Designing a minibinder against UPF0102 protein SCATT_44380

The starting design was a 93-residue minibinder that laid three helices and a loop against an arginine-rich face of its target, UPF0102 protein SCATT_44380.

Target sequence: MNARTALGRYGEDLAARLLTGSGLTVLARNWRCRTGEIDIVAADGDALVICEVKSRRARSAGALGARAAPPGGGGPPPPVGRPYEHPLAAITPRRARRLRDLAEHWLAQHPSTPPGGVRIDVVAVLLPDRGPARLEHVRGID

Starting design: MKFTLDKDKIKISEDVDGEEGEVLMEVDLNEPDFSAEKLDENLTALYAAGEIVDDDDEEYERVKDAYWDRVEAYLKENGITDLNDYLDEVRNR

Computed backbone of the complex, before any changes:
């Protein structure tokens, strides 16, 4: 397994733990259908959440620059100051449309899915050479 | 991207100034390897190509459908009811 594949899997593991700790229920990971794939499918109350995970290596933990969301269950405080928005969390309009189309395929195959609509989230994962990973969960990026 | 669908042979490769670059996927649909590991690799390549091409790329769609039709036939012939369960056996090792 090459370094990029391992980075992606590790980032997804961290993201799944973050989402669960925030009160979401992970329904599937790496879900695939004819038209594409979803990194994490989750439920947040009545909402179906389609979560894209973006992992990057960084030379220091501060390079992420993202505001840490308050962790569910009393996780550690953010280590540094935060900008308002992290560029790694951005999803192109085209990717967002494709994720919404994938959600429709999920719903067609899982009629018991919560009825409260579809939300697209991003988890940005910054993995420094040394020190803890930095994660930011960006909710509802249309 | 360059797409080849010649009879039952599929190839996806990078397009470097009109010439073939890195081969991302190559499958002989007459003798396919539909092990979970190889499916995982091939589907990853297929989806990556789909993110690069325009939404109405007919060559990509023909290659995607040719591969997926054969995958679905394989799953049905082997009593595999859920692709994602099948793939999870590899991912969880």

On the binder's first helix, D40, L43 and T44 met target R32, while Y47 lay along the target stretch from R32 to E37. Binder E51 and the loop after it faced target R94, R95 and R98. The second helix surrounded target R34 with W68, D65, D69 and E72, and the third reached target N30 to R32 through N84 and R91.

Nothing here was measured: all structures and outcomes were computed. Each round made several replacements in the parent, the best design up to that point, and was compared with it.

Round one changed Y to W at position 47, D to Q at 54 and R to W at 91. Predicted affinity fell. The larger ring at 47 gained target R34 but lost R32, along with tyrosine's hydrogen bond to the C33 backbone. Binder W91 left target N30 for R9. Either rearrangement could have been costly, and the starting design remained the parent.

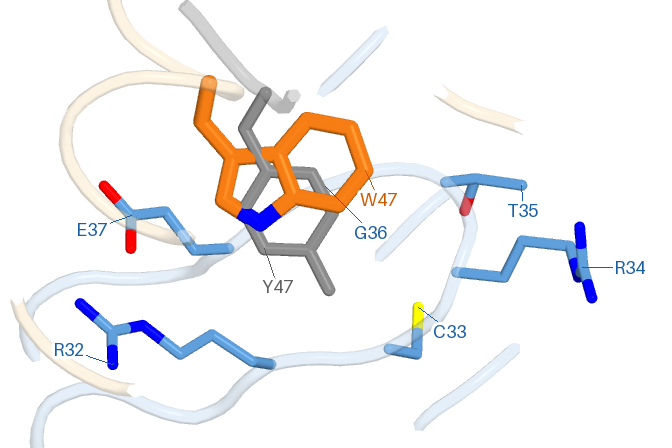
Y to W at position 47 beside target R32 to E37, with the old side chain gray, the new one orange and target residues blue. Each close-up shows one of several predicted models, with close polar atoms joined by dashes; some don't hold up in repeat predictions, and the text doesn't count them.

Round two tried I to V at position 10, Y to F at 47 and D to N at 65. These were predicted to stabilize the complex, and the variant became the parent. Without a hydroxyl, the ring at 47 could not hydrogen bond to target C33, but it added R34 to its packing partners. Binder N65 held target R34 by a hydrogen bond instead of a salt bridge, and V10 made no lasting contact. Broader ring packing was a plausible cause, though it was not isolated.

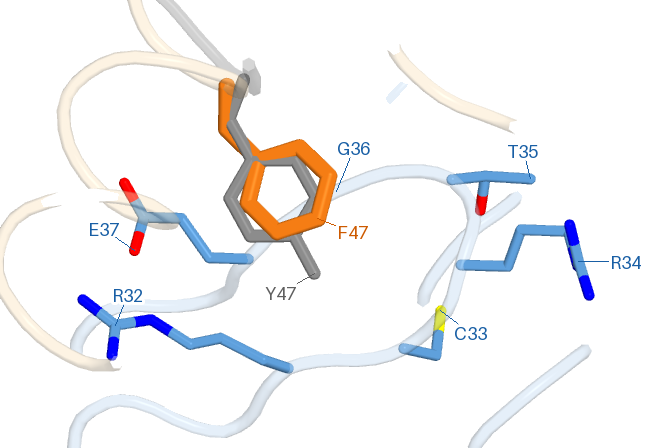
Y to F at position 47, with target R32 to E37.

Next came D to E at position 40, E to S at 41, V to I at 53 and W to Y at 68. The modelled complex was destabilized. The longer acid at 40 paired with target R9 rather than R32, perhaps the costly step, since binder Y68 still lay against target C33 and R34 and I53 kept its backbone bond to target R94.

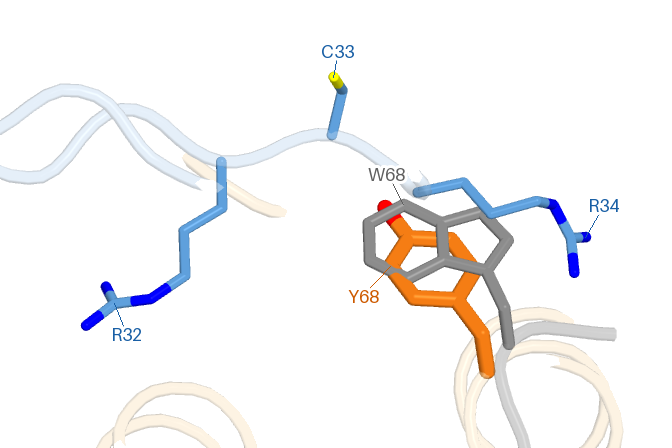
W to Y at position 68, with target R32, C33 and R34.

Round four combined D to I at position 40, F to L at 47, D to E at 69 and E to N at 72. Predicted affinity dropped steeply, and the binder could not be placed reliably. The set removed the central ring and acids that had paired with target R32 and R34, but the damage could not be apportioned.

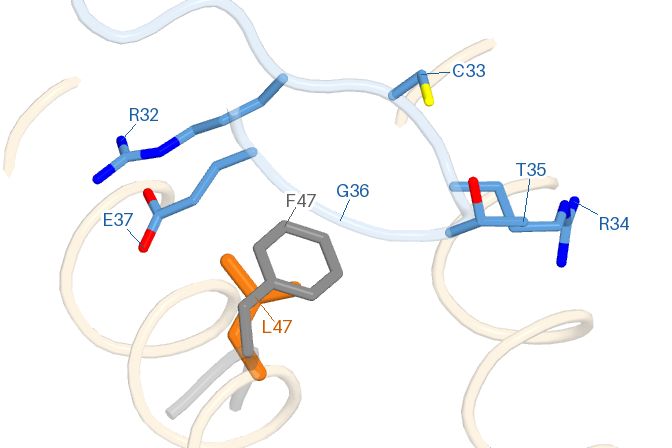
F to L at position 47, overlaid on the parent's pose, with target R32 to E37.

With G to D at position 50, D to E at 69 and R to D at 91, predicted affinity declined. Binder D50 formed a salt bridge with target R98, but glycine's backbone bonds to R94 and R98 disappeared. Binder E69 let go of target R34, and D91 only grazed target N30. Adding acid opposite a basic surface was evidently not enough.

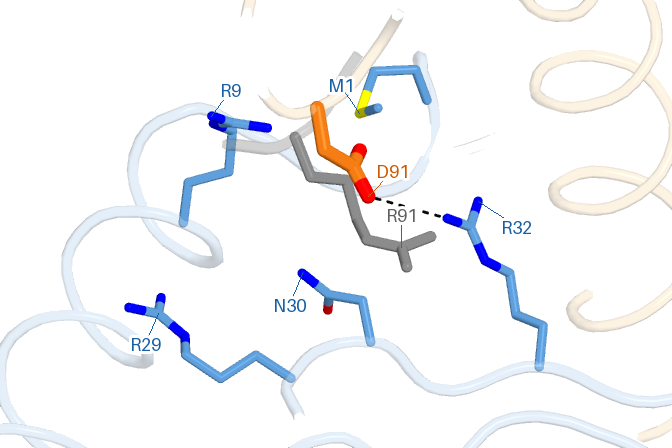
R to D at position 91, with target R9, R29, N30 and R32.

Round six brought L to M at position 43, F to L at 47, E to L at 72 and V to Y at 90. A large destabilization was predicted. Leucine at 47 covered only target R32 and G36, while binder M43 and L72 scarcely reached target R32 and R34, respectively. The whole binder shifted, losing backbone bonds to target R94.

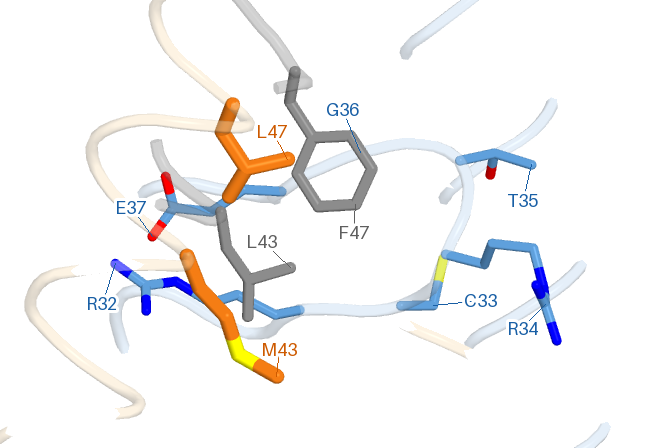
F to L at position 47 and L to M at 43, with target R32 to E37.

The replacements in round seven were E to G at position 19, F to Y at 47, N to D at 65 and Y to F at 67. Computed affinity went down. Tyrosine at 47 recovered its bond to target C33 but stopped packing against R34 and T35. Binder D65 regained its salt bridge, while K64 again sat near the like charge of target R34. Positions 19 and 67 stayed clear of the target.

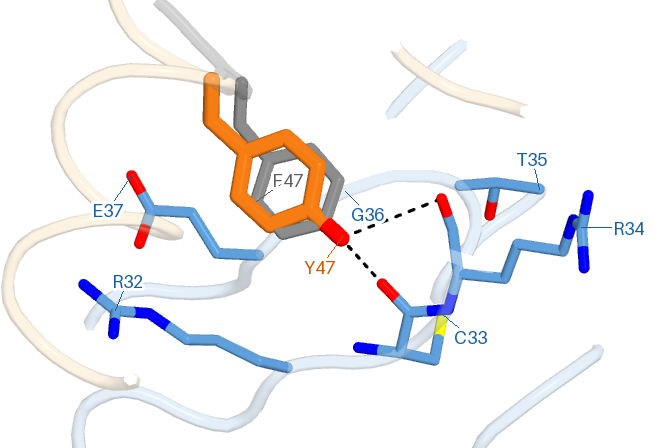
F to Y at position 47, with target R32 to E37.

Round eight changed K to F at position 9, D to E at 54 and K to R at 64. Predicted affinity was essentially unchanged, so the parent stayed. Position 64 exchanged a hydrogen bond to the target's R34 backbone for packing against T35, apparently an even trade. Either acid at 54 only brushed target R94, and position 9 lay outside the interface.

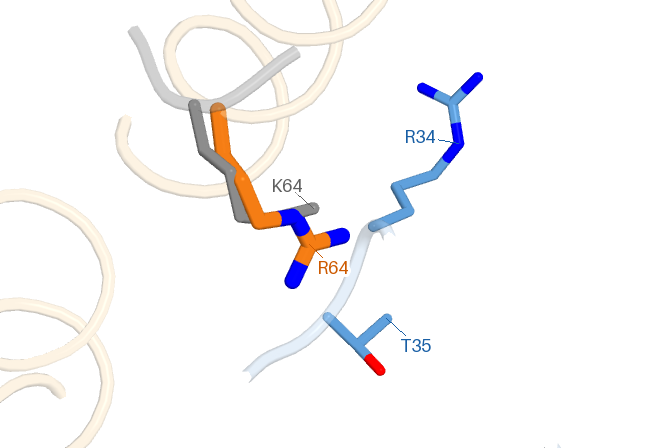
K to R at position 64, with target R34 and T35.

Then came F to V at position 47, E to N at 51 and E to N at 72, which were predicted to destabilize the complex severely. The small valine reached only target G36 and E37. Both asparagines were shorter than the glutamates and uncharged, and the salt bridges to target R95, R98 and R34 made by those positions were gone.

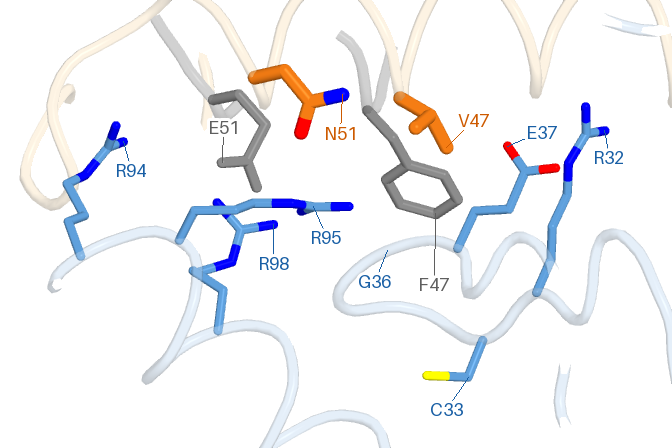
F to V at position 47 and E to N at 51, with target R32, G36, E37, R94, R95 and R98.

Round ten tested D to Y at position 40, F to H at 47 and R to T at 91. Predicted affinity fell sharply. Histidine hydrogen bonded to the target's C33 backbone but packed only against G36, suggesting that a small polar ring covered this stretch poorly. Binder Y40 touched target R32 without a charge to offer it, and T91 lost target N30.

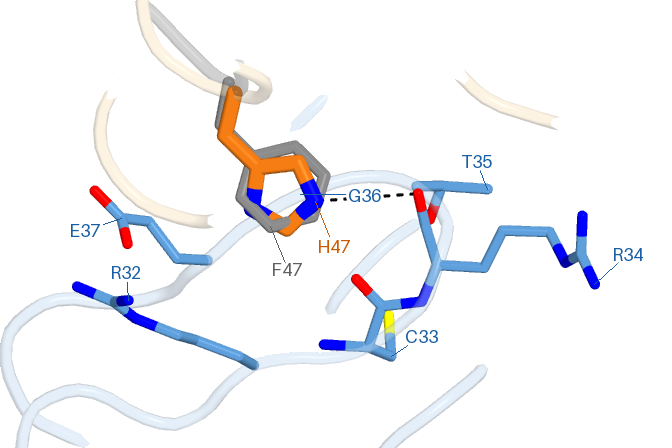
F to H at position 47, with target R32 to E37.

In round eleven, E to D at position 51, K to E at 64 and E to D at 72 produced a large fall in predicted affinity. Both shortened acids kept their salt bridges, but binder D51 lost the backbone bond to target R94 and the packing against R98. Binder E64 hardly met target R34, and L43 and F47 shed some packing. Reach seemed to matter as well as charge.

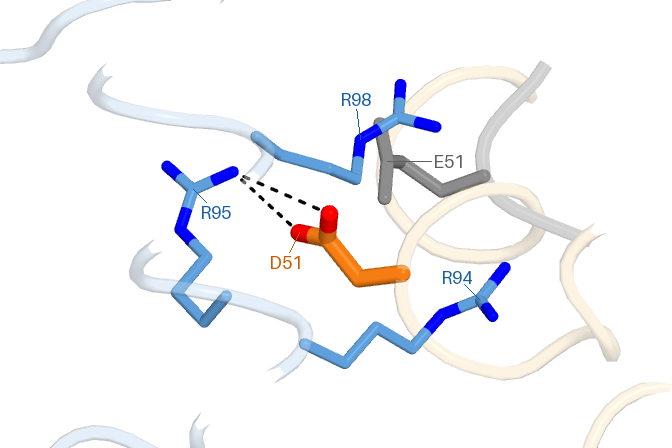
E to D at position 51, with target R94, R95 and R98.

Round twelve made K to N at position 9, F to Y at 47 and N to D at 65. The complex was predicted to be less stable. As in round seven, the ring gained target C33 at the expense of R34 and T35, and D65 paired with target R34. The repeat implicated the replacements at 47 and 65 without separating them.

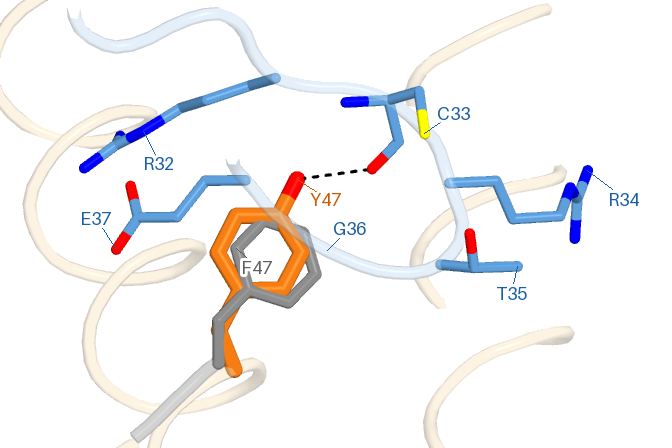
F to Y at position 47, with target R32 to E37.

For T to Y at position 44, F to N at 47, V to Q at 53 and N to Q at 84, the predicted loss of affinity was large. No dependable pose emerged. In the parent, T44 and N84 had hydrogen bonded to target R32, so bulkier residues there, together with the missing ring, may have spoiled the fit around that arginine.

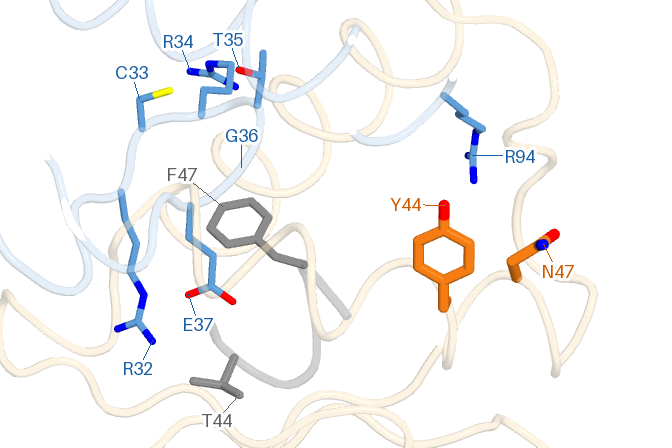
F to N at position 47 and T to Y at 44, overlaid on the parent's pose, with target R32 to E37 and R94.

Round fourteen introduced F to Y at position 47, I to L at 52 and K to Y at 64. Modelled affinity decreased. Binder Y64 preserved the bond to the target's R34 backbone, but Y47 again gave up R34 and T35, and G50 and E51 lost their backbone bonds to target R94. With N65 retained this time, suspicion of tyrosine at 47 grew.

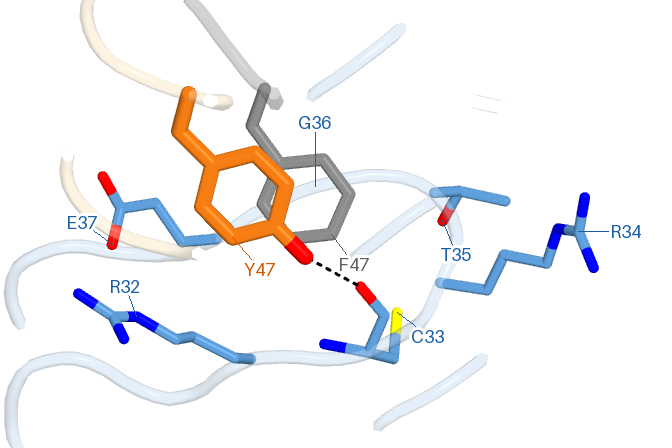
F to Y at position 47, with target R32 to E37.

Round fifteen joined D to E at position 40, E to R at 51, E to D at 72 and L to M at 87. Strong destabilization was predicted. Binder R51 found salt bridges with target E37, D39 and E52, but placed a positive charge beside target R95, where glutamate had been complementary. The acids at 40 and 72 kept their partners, while binder F47 slipped off target R34 and T35.

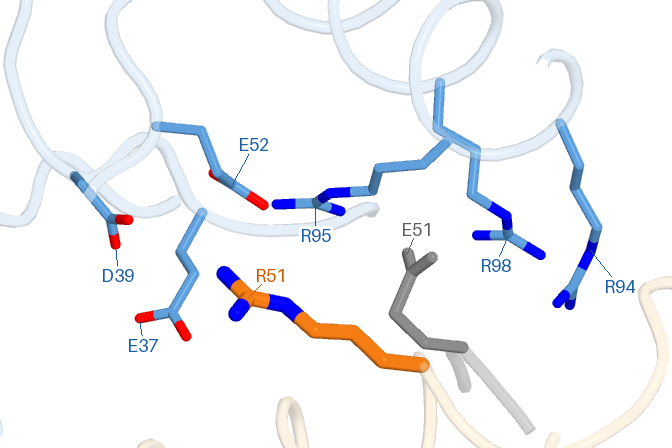
E to R at position 51, with target E37, D39, E52, R94, R95 and R98.

After D to E at position 40, E to D at 51, W to F at 68 and L to P at 87, predicted affinity plunged. The binder's placement was too uncertain to read contacts. Proline may have disrupted the third helix, though the other replacements also altered partners of target R32, R34 and R95.

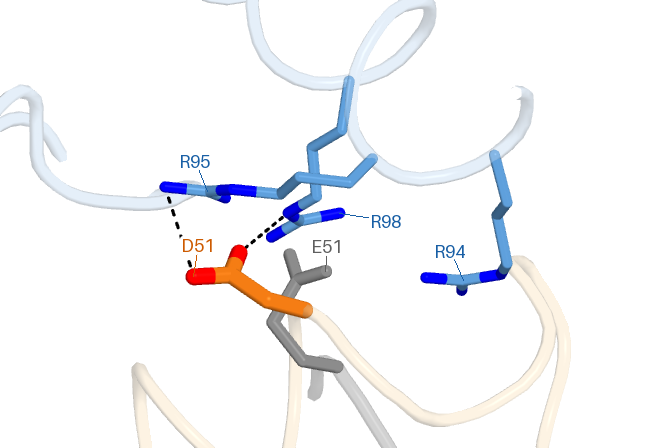
E to D at position 51, overlaid with target R94, R95 and R98.

Round seventeen changed T to I at position 4, I to Q at 52, E to L at 61 and K to R at 64. Predicted affinity rose, and this variant became the parent. Binder R64 packed against both target R34 and T35. Binder Q52 only grazed target R94, but the neighboring loop changed partners: D54 took over the R94 salt bridge from D55, and V53 gained a backbone bond to target R98. Positions 4 and 61 made no stable contact. Since R64 had brought no gain in round eight's combination, it could not take sole credit.

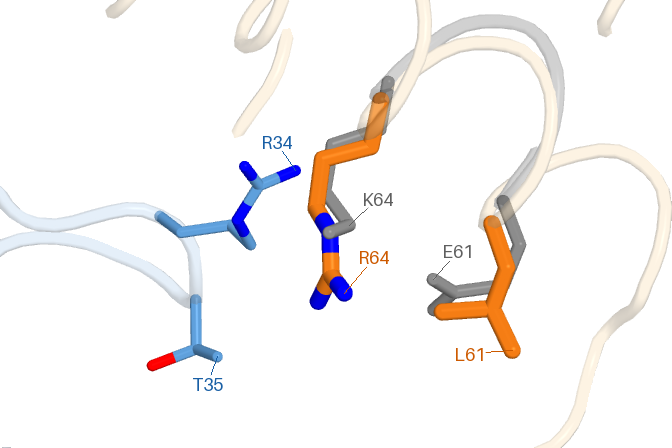
K to R at position 64 and E to L at 61, with target R34 and T35.

Round eighteen tried E to S at position 41, D to E at 54, D to S at 57 and R to K at 64. They were predicted to destabilize the complex greatly. Lysine lost arginine's packing and left a like charge near target R34, and binder F47 withdrew from target R34 and T35. Binder E54 ceded the salt bridge with target R94 to D55. These replacements at 54 and 64 thus seemed to undo the new parent's contacts.

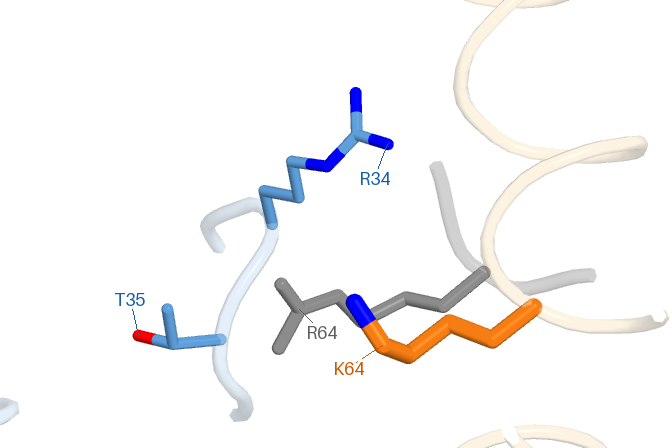
R to K at position 64, with target R34 and T35.

Round nineteen made D to L at position 40, D to S at 54, R to E at 64 and N to S at 84. Predicted affinity fell a long way, and no trustworthy pose remained. The replaced residues had engaged target R32, R94, R34 and W31, so the loss may have been spread across the interface.

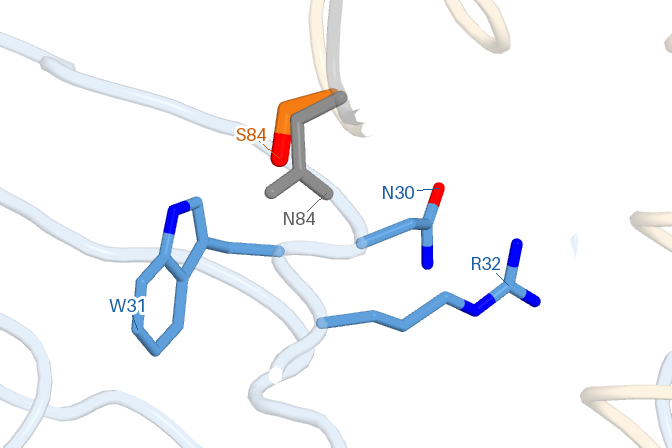
N to S at position 84, overlaid on the parent's pose, with target N30, W31 and R32.

The best design overall came from round seventeen and carried the replacements of round two as well. Its modelled interface was confident, and its predicted affinity was far above that of the start.

Final design: MKFILDKDKVKISEDVDGEEGEVLMEVDLNEPDFSAEKLDENLTALFAAGEQVDDDDEEYLRVRNAYWDRVEAYLKENGITDLNDYLDEVRNR

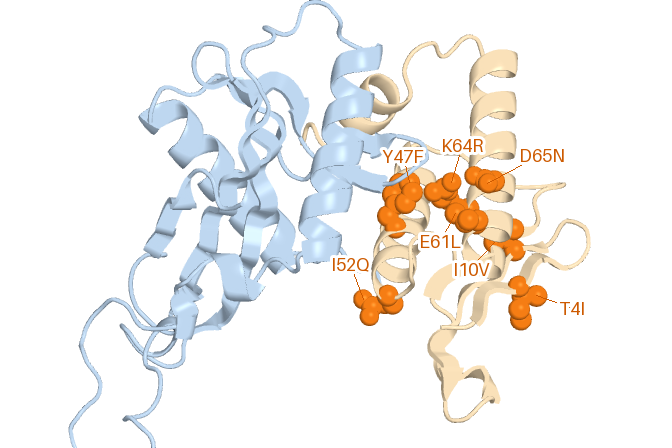
The whole final complex, with the target pale blue, the binder pale orange and side chains that differ from the start as orange spheres.

Although no replacement was tested alone, the predictions favored phenylalanine at binder position 47, spread across target R32 and R34 to E37. Every variant that replaced it fared worse, even when the newcomer made a hydrogen bond. Around target R32 they favored D40, L43, T44 and N84, with R91 reaching target N30. Around target R34 they favored packing from W68 and R64, a neutral hydrogen-bonding N65, and the acids D69 and E72.

Facing target R94, R95 and R98, the predictions favored a full-length glutamate at 51, aspartates at 54 and 55, and backbone hydrogen bonds from G50, E51 and V53. They argued against removing or reversing the interface acids, against assuming that aspartate and glutamate were interchangeable, and against trading close packing for an extra polar contact.